User: A methionine on one of the target's helices, ringed by binder side chains, marks this site. The target comes from the fructose-specific IIABC component of a Bacillota phosphotransferase (PTS) system, and the binder is a 93-residue helical minibinder.

Target sequence: MDIINDKLIKLNLKVNTQLEAIEELTKLLYNTNRITSEDVFIKGVLDREKAITTGFGNGIAIPHCKSECVLNPSIAIGKSINPLEWNALDDKPVNFIILLAVPKKDSGTMHLRLLSRLSEKLMDDEFRTALKNANTSNEILVLLNNINILNKH

Starting binder: GEEEEEEEEEEEESEEKIFKKIIKNMRHDFQNYDLSDEDSKKFDKIFDEYYKELEKVFDEGDEDIHEKAVEVVKELFKELNKLLEKIEEEEEQ

In silico complex, binder last:
Amino acid sequence: MDIINDKLIKLNLKVNTQLEAIEELTKLLYNTNRITSEDVFIKGVLDREKAITTGFGNGIAIPHCKSECVLNPSIAIGKSINPLEWNALDDKPVNFIILLAVPKKDSGTMHLRLLSRLSEKLMDDEFRTALKNANTSNEILVLLNNINILNKH
Amino acid sequence: GEEEEEEEEEEEESEEKIFKKIIKNMRHDFQNYDLSDEDSKKFDKIFDEYYKELEKVFDEGDEDIHEKAVEVVKELFKELNKLLEKIEEEEEQ
């Protein structure tokens, strides 16, 4: 099963808040049968957010949740037209959101590996700029494939 | 006294705080994952080592502090990934 595909990418989110962005991306996960409950998943994401912000910085957030309502490891990506307050680590607004959904029963290290690989690449200015400037879902998918985030091998 | 030193350090260390928070964010996710005690100890050792390396970069105040700090954090994430891959290889067999 693909961790992400074009149905999980929305580059024109018209949202004004962190909660609205999470709701829109959670809807993508629900509509593609990656989660069984929007409400349970959203609560999980917000609970994780309370511990330490998921606003990585440089306009990017990586909200995430490990939950029993997640059927398969999945990524949903959104680009917001409006800047969003996320209490990010650099105190700047967020407009690019990478939402990670992980099953609670996942005994492998997939979750931590995805998070670590993604965070490593997000330290690169060129990679961040390419993500933010992407105009199509395919451009996002190519970028993620180049860092071996889409392949299990 | 102590408050004045903290304000001065805060001004010079605002960027250092950001990098430290990036490390702490990742560490939080590793600590809340269902890892064995042995694996958790290995990851904690890696986090401790790179946290100290980051502090050293800012304490030394060399040229290109930002680039050096970025490299420390990137190397941390690479080491985490390397150990995760090793654990997965052992589990797949």

How do they fit together?

Model: The binder's first and third helices lie against the target helix running from Met110 to that methionine, Met123, and the first also reaches nearby loops and strands. All structures and outcomes here are computed predictions, untested by experiment.

User: Taking the starting binder as the current lead, is predicted binding gained or reduced with Val70→Glu + Phe77→Tyr?

Model: Greatly reduced, the prediction says. Both positions still touch the target's Met123, but they bring a charge and a hydroxyl to a greasy patch, which plausibly suits it poorly. The binder's Phe19 also loses contact with that methionine.

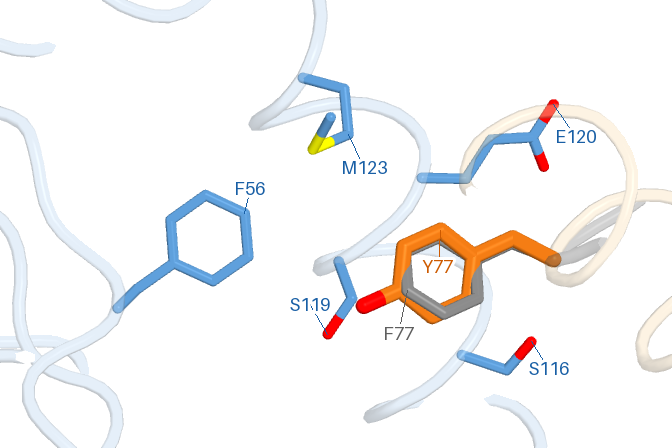
Phe77→Tyr near the target's Ser119, Glu120 and Met123, with the old side chain gray, the new one orange and target residues blue. In every panel, a dashed line is a polar contact in that particular model; the text goes by what most predictions agree on, which may be fewer bonds.

User: Should Phe30→Ile + Leu80→Ser be avoided?

Model: Yes, predicted binding drops. Ile30 keeps the contact with the target's Leu112, and Ser80, like the leucine, only grazes the target's Ser116. These contacts explain little, though smaller side chains might loosen the binder's own packing.

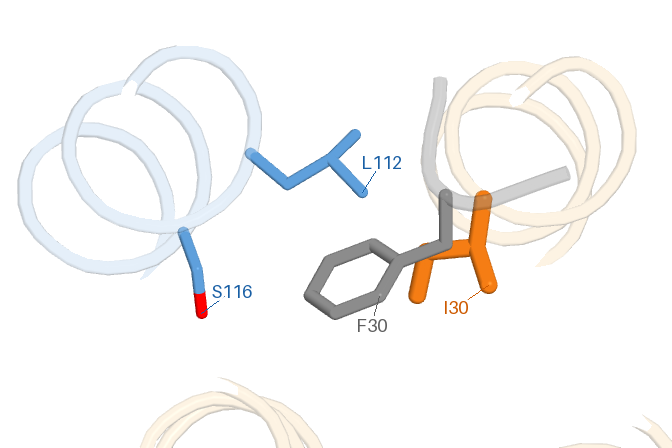
Phe30→Ile beside the target's Leu112 and Ser116.

User: Is the Leu84→Tyr + Glu85→Trp variant predicted to bind less well than the current lead?

Model: Yes, much weaker binding is predicted. Tyr84 meets the target's Thr109, Leu112 and Arg113, as leucine does. Trp85 reaches the target's Leu150, Asn151 and Lys152 but gives up the salt bridge to Arg117. The lost charge pair or the added bulk could be responsible.

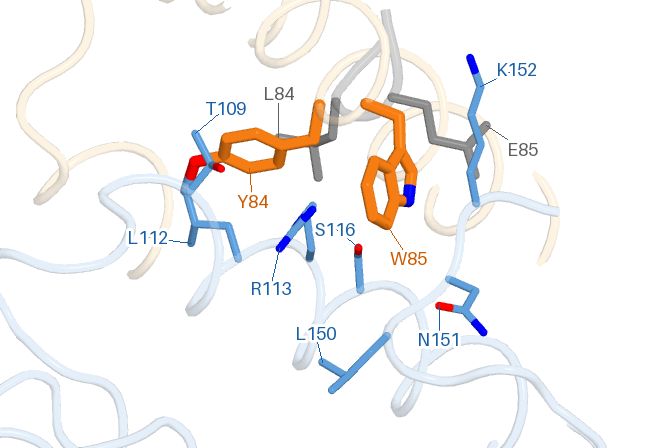
Leu84→Tyr + Glu85→Trp with the target's Thr109, Leu112, Arg113 and Leu150 to Lys152.

User: Is modelled binding gained or reduced with Leu35→Val + Lys74→Trp?

Model: Predicted binding is reduced. The shorter Val35, in a binder loop, no longer reaches the target's Leu112. Trp74 stays against the target's Met123 and hydrogen-bonds to the Glu120 backbone, but cannot keep lysine's salt bridge to Asp124. Either loss may matter.

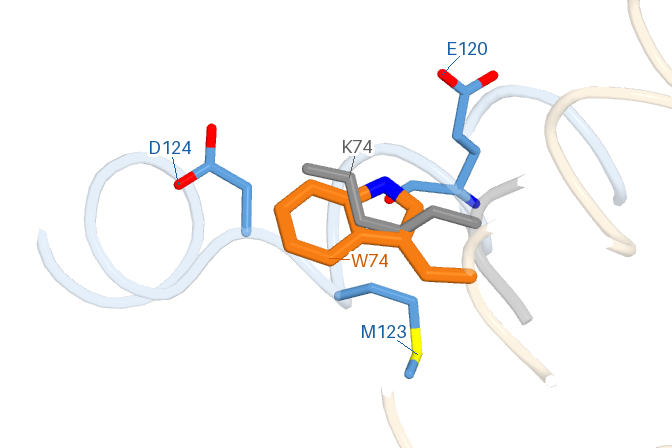
Lys74→Trp near the target's Glu120, Met123 and Asp124.

User: Is Leu84→Phe + Glu88→Asp something to avoid?

Model: As a pair, yes: modelled binding falls. Asp88 retains the salt bridge to the target's Arg113 and adds a hydrogen bond to the Thr109 backbone. Phe84 keeps leucine's neighbors, but the binder's Phe77 slips off the target's Met123, so the larger ring may shift the helix.

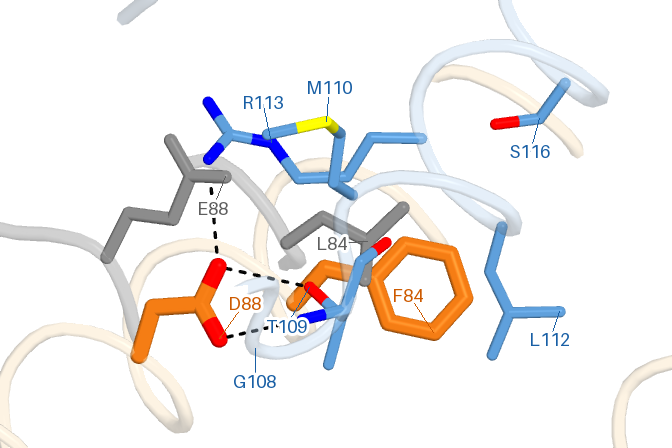
Leu84→Phe + Glu88→Asp beside the target's Thr109, Leu112 and Arg113.

User: Would the Leu35→Ile + Val70→Leu variant be expected to bind less well than the current lead?

Model: Yes, weaker binding is expected. Leu70 touches the target's Met123 just as valine does, while Ile35 only brushes the target's Leu112. As with valine at 35, branching near the backbone seems to cost reach, though the change at 70 could contribute.

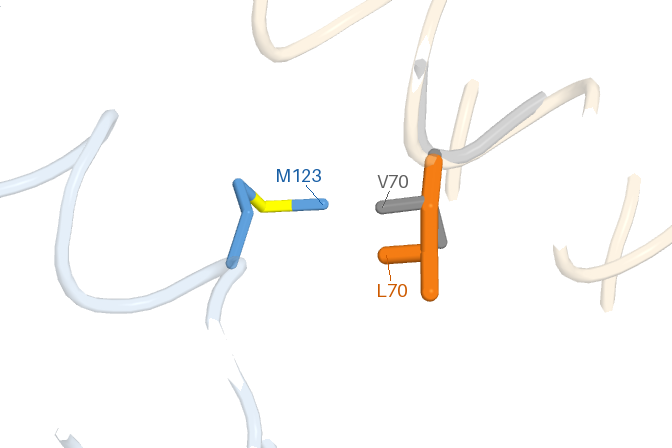
Val70→Leu against the target's Met123.

User: Is computed binding gained or reduced with Phe30→Tyr + Lys74→Tyr?

Model: Sharply reduced in the prediction. Tyr30 stays on the target's Leu112 and adds a hydrogen bond to Ser116. Tyr74 rests against the target's Glu120 and Met123, but the Asp124 salt bridge disappears, as does the binder's Phe19 contact with Met123. The new hydrogen bond apparently cannot compensate.

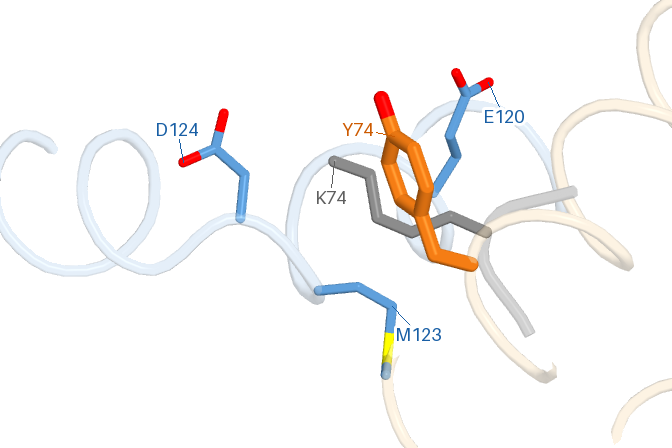
Lys74→Tyr near the target's Glu120, Met123 and Asp124.

User: Should Asp29→His + Phe77→Asn be avoided?

Model: Yes, predicted binding drops steeply. Asp29 forms a salt bridge with the target's Arg48, hydrogen-bonds to His64 and touches Leu115; histidine trades all that for contact with Ile52. Asn77 hydrogen-bonds to the target's Ser116 but leaves Met123. A polar anchor and a hydrophobic one go together, so their shares are unclear.

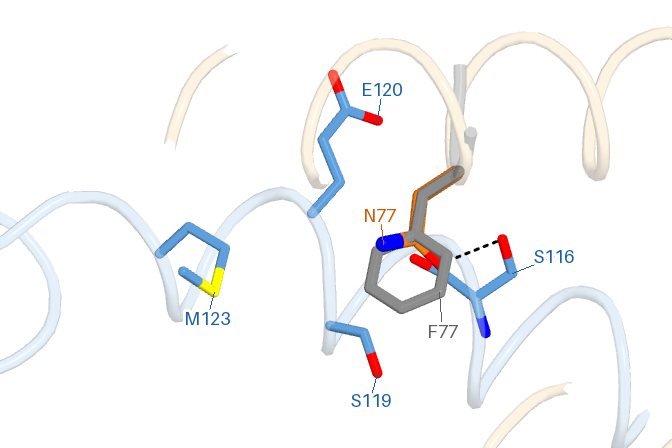
Phe77→Asn with the target's Ser116, Ser119, Glu120 and Met123.

User: Is weaker binding predicted for Ile22→Gln + Asn25→Ala?

Model: No, better binding is predicted, and this variant becomes the current lead. Gln22 keeps isoleucine's contacts with the target's Leu89 and Met123, and its amide hydrogen-bonds to the Phe56 backbone. Ala25 still touches the target's Ile52 but loses asparagine's bond to the Thr53 backbone. The new bond may be better placed, although neither change is seen alone.

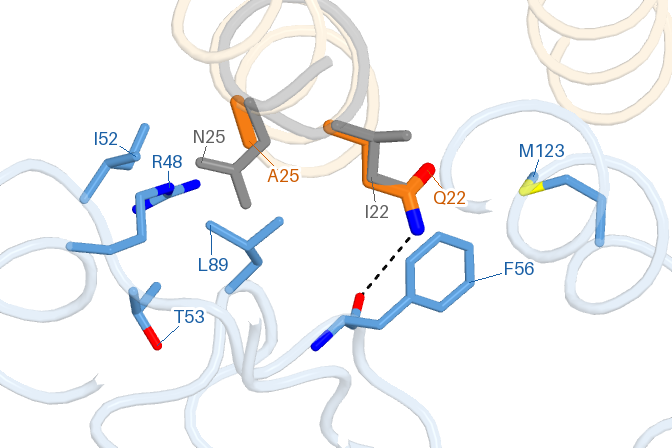
Ile22→Gln + Asn25→Ala among the target's Ile52, Thr53, Phe56, Leu89 and Met123.

User: From that lead, is predicted binding gained or reduced with Phe30→Trp + Lys74→His?

Model: Reduced, as modelled. Trp30 spreads from the target's Leu112 onto Ser116, while His74 lacks the salt bridge to the target's Asp124. The binder's Gln22 also loses its new hydrogen bond. Each ring tried at 74 coincides with losing that salt bridge and the binder's Phe19 contact with Met123, suggesting lysine fits better.

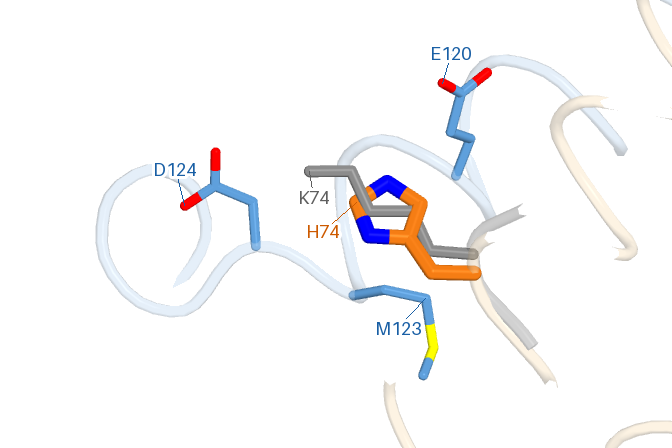
Lys74→His near the target's Glu120, Met123 and Asp124.

User: Should one steer clear of Phe19→Tyr + Lys21→Arg?

Model: Not necessarily; the pair is predicted to be neutral and is not carried forward. Tyr19 stays on the target's Met123. Arg21 keeps touching the target's Leu89, adding a hydrogen bond to its backbone and a salt bridge to Asp91. Competition from water may explain why these bring no gain.

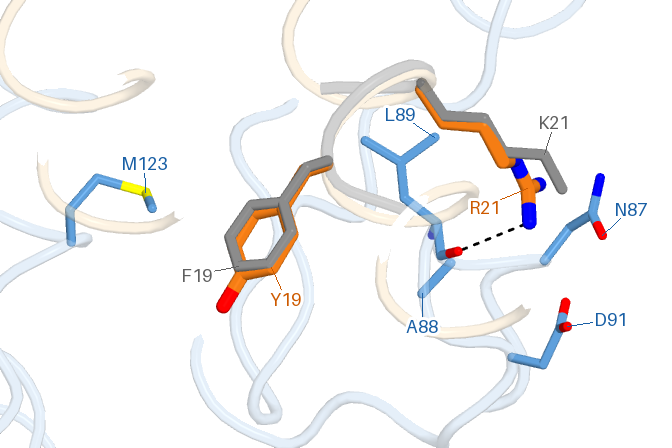
Phe19→Tyr + Lys21→Arg with the target's Leu89, Asp91 and Met123.

User: Would the Asn81→Ala + Glu88→Asp variant be expected to bind less well than the current lead?

Model: No, better binding is expected, and it becomes the current lead. Ala81 exchanges hydrogen bonds to the target's Ser116 and the backbone of Arg113 for contact with Arg117, perhaps letting the helices sit more comfortably. Asp88 again adds a bond to the target's Thr109 backbone while holding Arg113. It also appears in the Phe84 variant predicted to be weaker, so it is no guarantee of improvement.

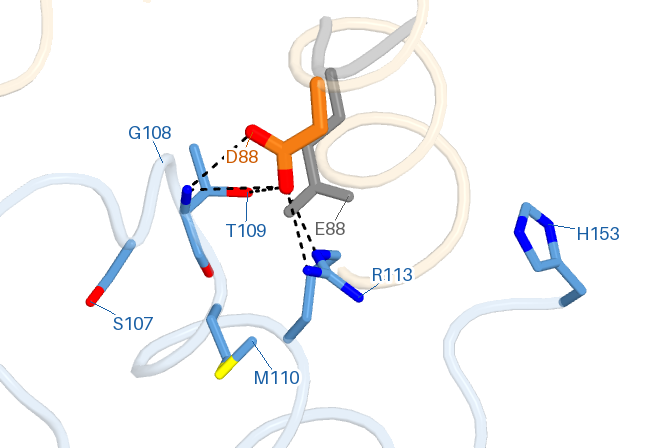
Glu88→Asp beside the target's Thr109 and Arg113.

User: Is modelled binding gained or reduced with Ile18→Thr + Glu71→Lys?

Model: Neither; predicted binding is about unchanged, and the lead stays. Thr18 touches the target's Asp90 as isoleucine does, and position 71 has no lasting target contact with either charge. Both positions appear tolerant.

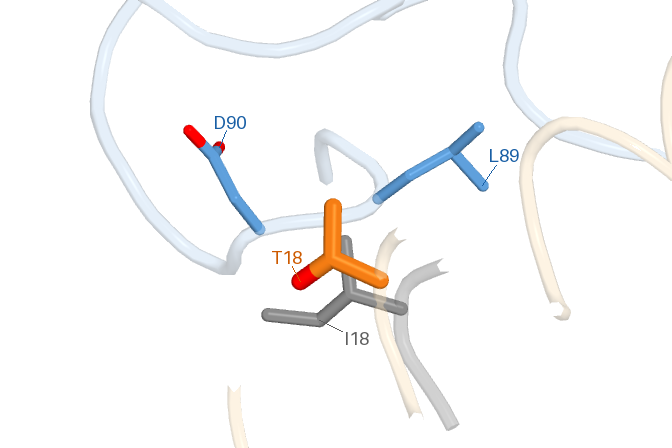
Ile18→Thr near the target's Leu89 and Asp90.

User: Should Glu85→Gln + Asp88→Tyr be avoided?

Model: Yes, computed binding drops heavily. Gln85 hydrogen-bonds to the target's Arg113 but loses the Arg117 salt bridge. Tyr88 abandons the target's Thr109 and Arg113 for His153. Removing both acids leaves these arginines without their charge partners, the likely cause.

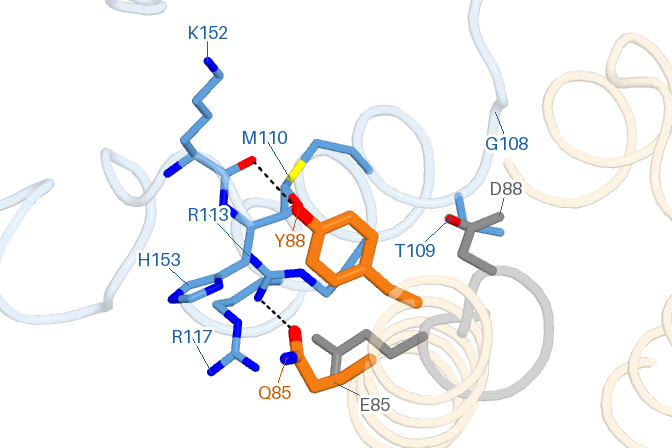
Glu85→Gln + Asp88→Tyr with the target's Thr109, Arg113, Arg117 and His153.

User: Is the Lys82→Asp + Asp88→Glu variant predicted to bind less well than the current lead?

Model: No, comparable binding is predicted, so the lead stands. Asp82 forms a salt bridge with the target's Arg117, which lysine scarcely reaches. Glu88 keeps the Arg113 salt bridge and bonds to the backbone of the target's Met110 instead of Thr109's. Either acid seems workable at 88, though the change at 82 could mask a difference.

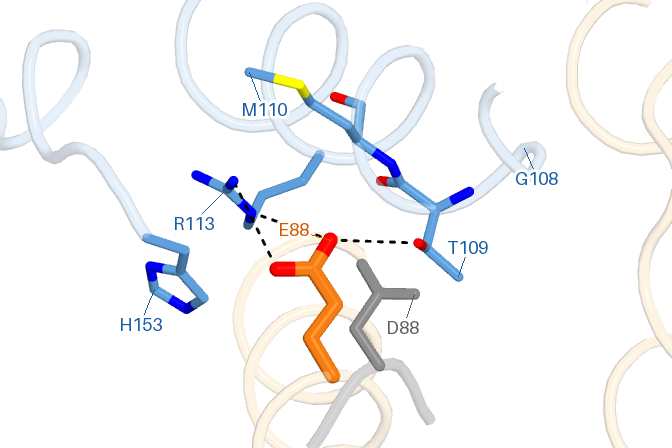
Asp88→Glu beside the target's Thr109, Met110 and Arg113.

User: Is computed binding gained or reduced with Lys21→Trp + Leu84→Phe?

Model: Predicted binding is greatly reduced. Trp21 adds the target's Ile52 to its Leu89 contact, while the binder's Gln22 comes off Leu89. Phe84 keeps leucine's neighbors but loses a backbone hydrogen bond to the target's Thr109. Every variant with a ring at 84 fares worse, hinting at limited room, although each carries another change.

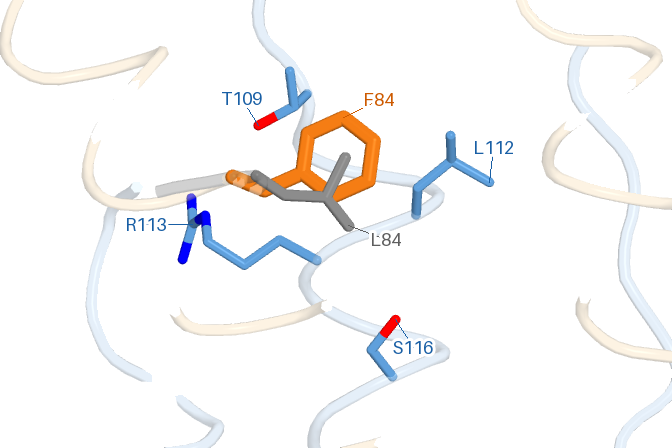
Leu84→Phe against the target's Thr109, Leu112 and Arg113.

User: Is Leu80→Ala + Ile87→Val best avoided?

Model: Not necessarily; it is neutral in the prediction, and the lead is kept. Ala80 remains marginal to the target's Ser116, while Val87 settles against the target's Thr109, which isoleucine only skims. Neither position seems to need its larger side chain.

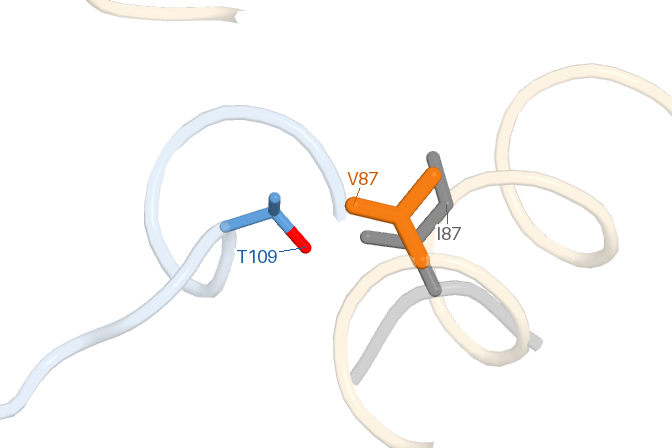
Ile87→Val beside the target's Thr109.

User: Is weaker binding expected from Asp29→Glu + Tyr33→Ala?

Model: No, similar binding is expected, and the lead is unchanged. Glu29 preserves aspartate's contacts with the target's Arg48, His64 and Leu115. Ala33 keeps only the target's Leu112, shedding tyrosine's contacts with Lys66, Gly108, Thr109 and His111. The contacts do not explain why this costs so little; tyrosine may contribute less than it appears to, or glutamate may compensate.

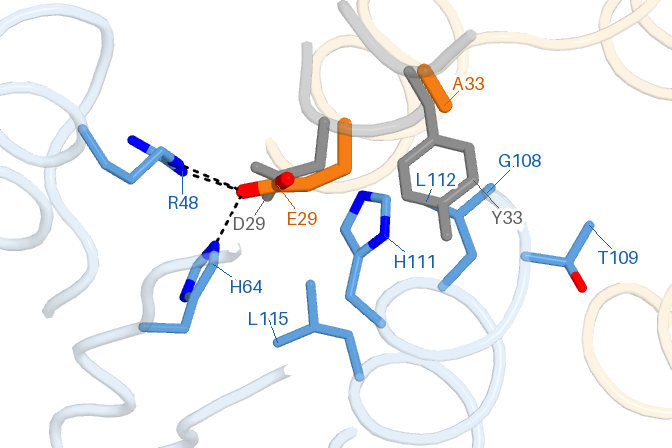
Asp29→Glu + Tyr33→Ala with the target's Arg48, His64, His111, Leu112 and Leu115.

User: Which design comes out best overall?

Model: The one carrying Ile22→Gln + Asn25→Ala + Asn81→Ala + Glu88→Asp. It is predicted to bind better than the starting binder, with a confidently modelled interface.

Final binder: GEEEEEEEEEEEESEEKIFKKQIKAMRHDFQNYDLSDEDSKKFDKIFDEYYKELEKVFDEGDEDIHEKAVEVVKELFKELAKLLEKIDEEEEQ

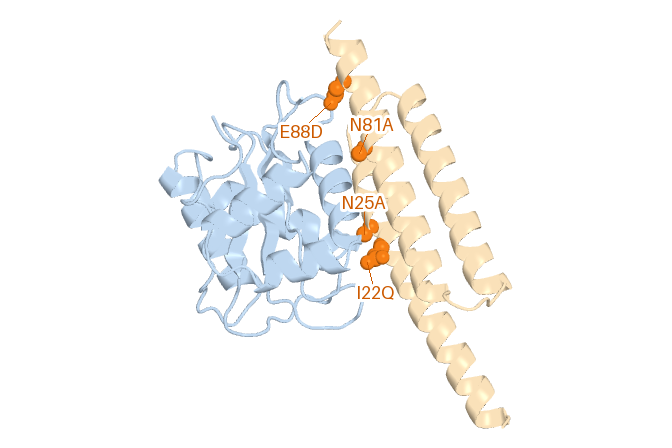
The whole final complex, with the target pale blue, the binder pale orange and side chains that differ from the start as orange spheres.

User: What does this target want from a binder?

Model: The predictions favor hydrophobic cover with well-placed charges around it, though paired changes make each position's role an inference. Around the target's Met123, they favor binder Phe77 and Val70, with phenylalanine or tyrosine at 19. Around the target's Leu112, they favor binder Phe30, Leu35 and Leu84.

The preferred charges are an acid at binder position 29 for the target's Arg48 and His64, Lys74 for the target's Asp124, Glu85 for its Arg117, and an acid at 88 for its Thr109 and Arg113. Gln22, reaching the target's Phe56 backbone, and small alanines at binder positions 25 and 81 complete the favored set. Binder positions 18, 33, 71, 82 and 87 look more forgiving.

The predictions disfavor rings at binder positions 74 and 84, polar groups at 77, valine or isoleucine at 35, and removal of the acids facing the target's arginines. Extra contacts alone do not reliably improve predicted binding, especially when they come at the expense of a salt bridge.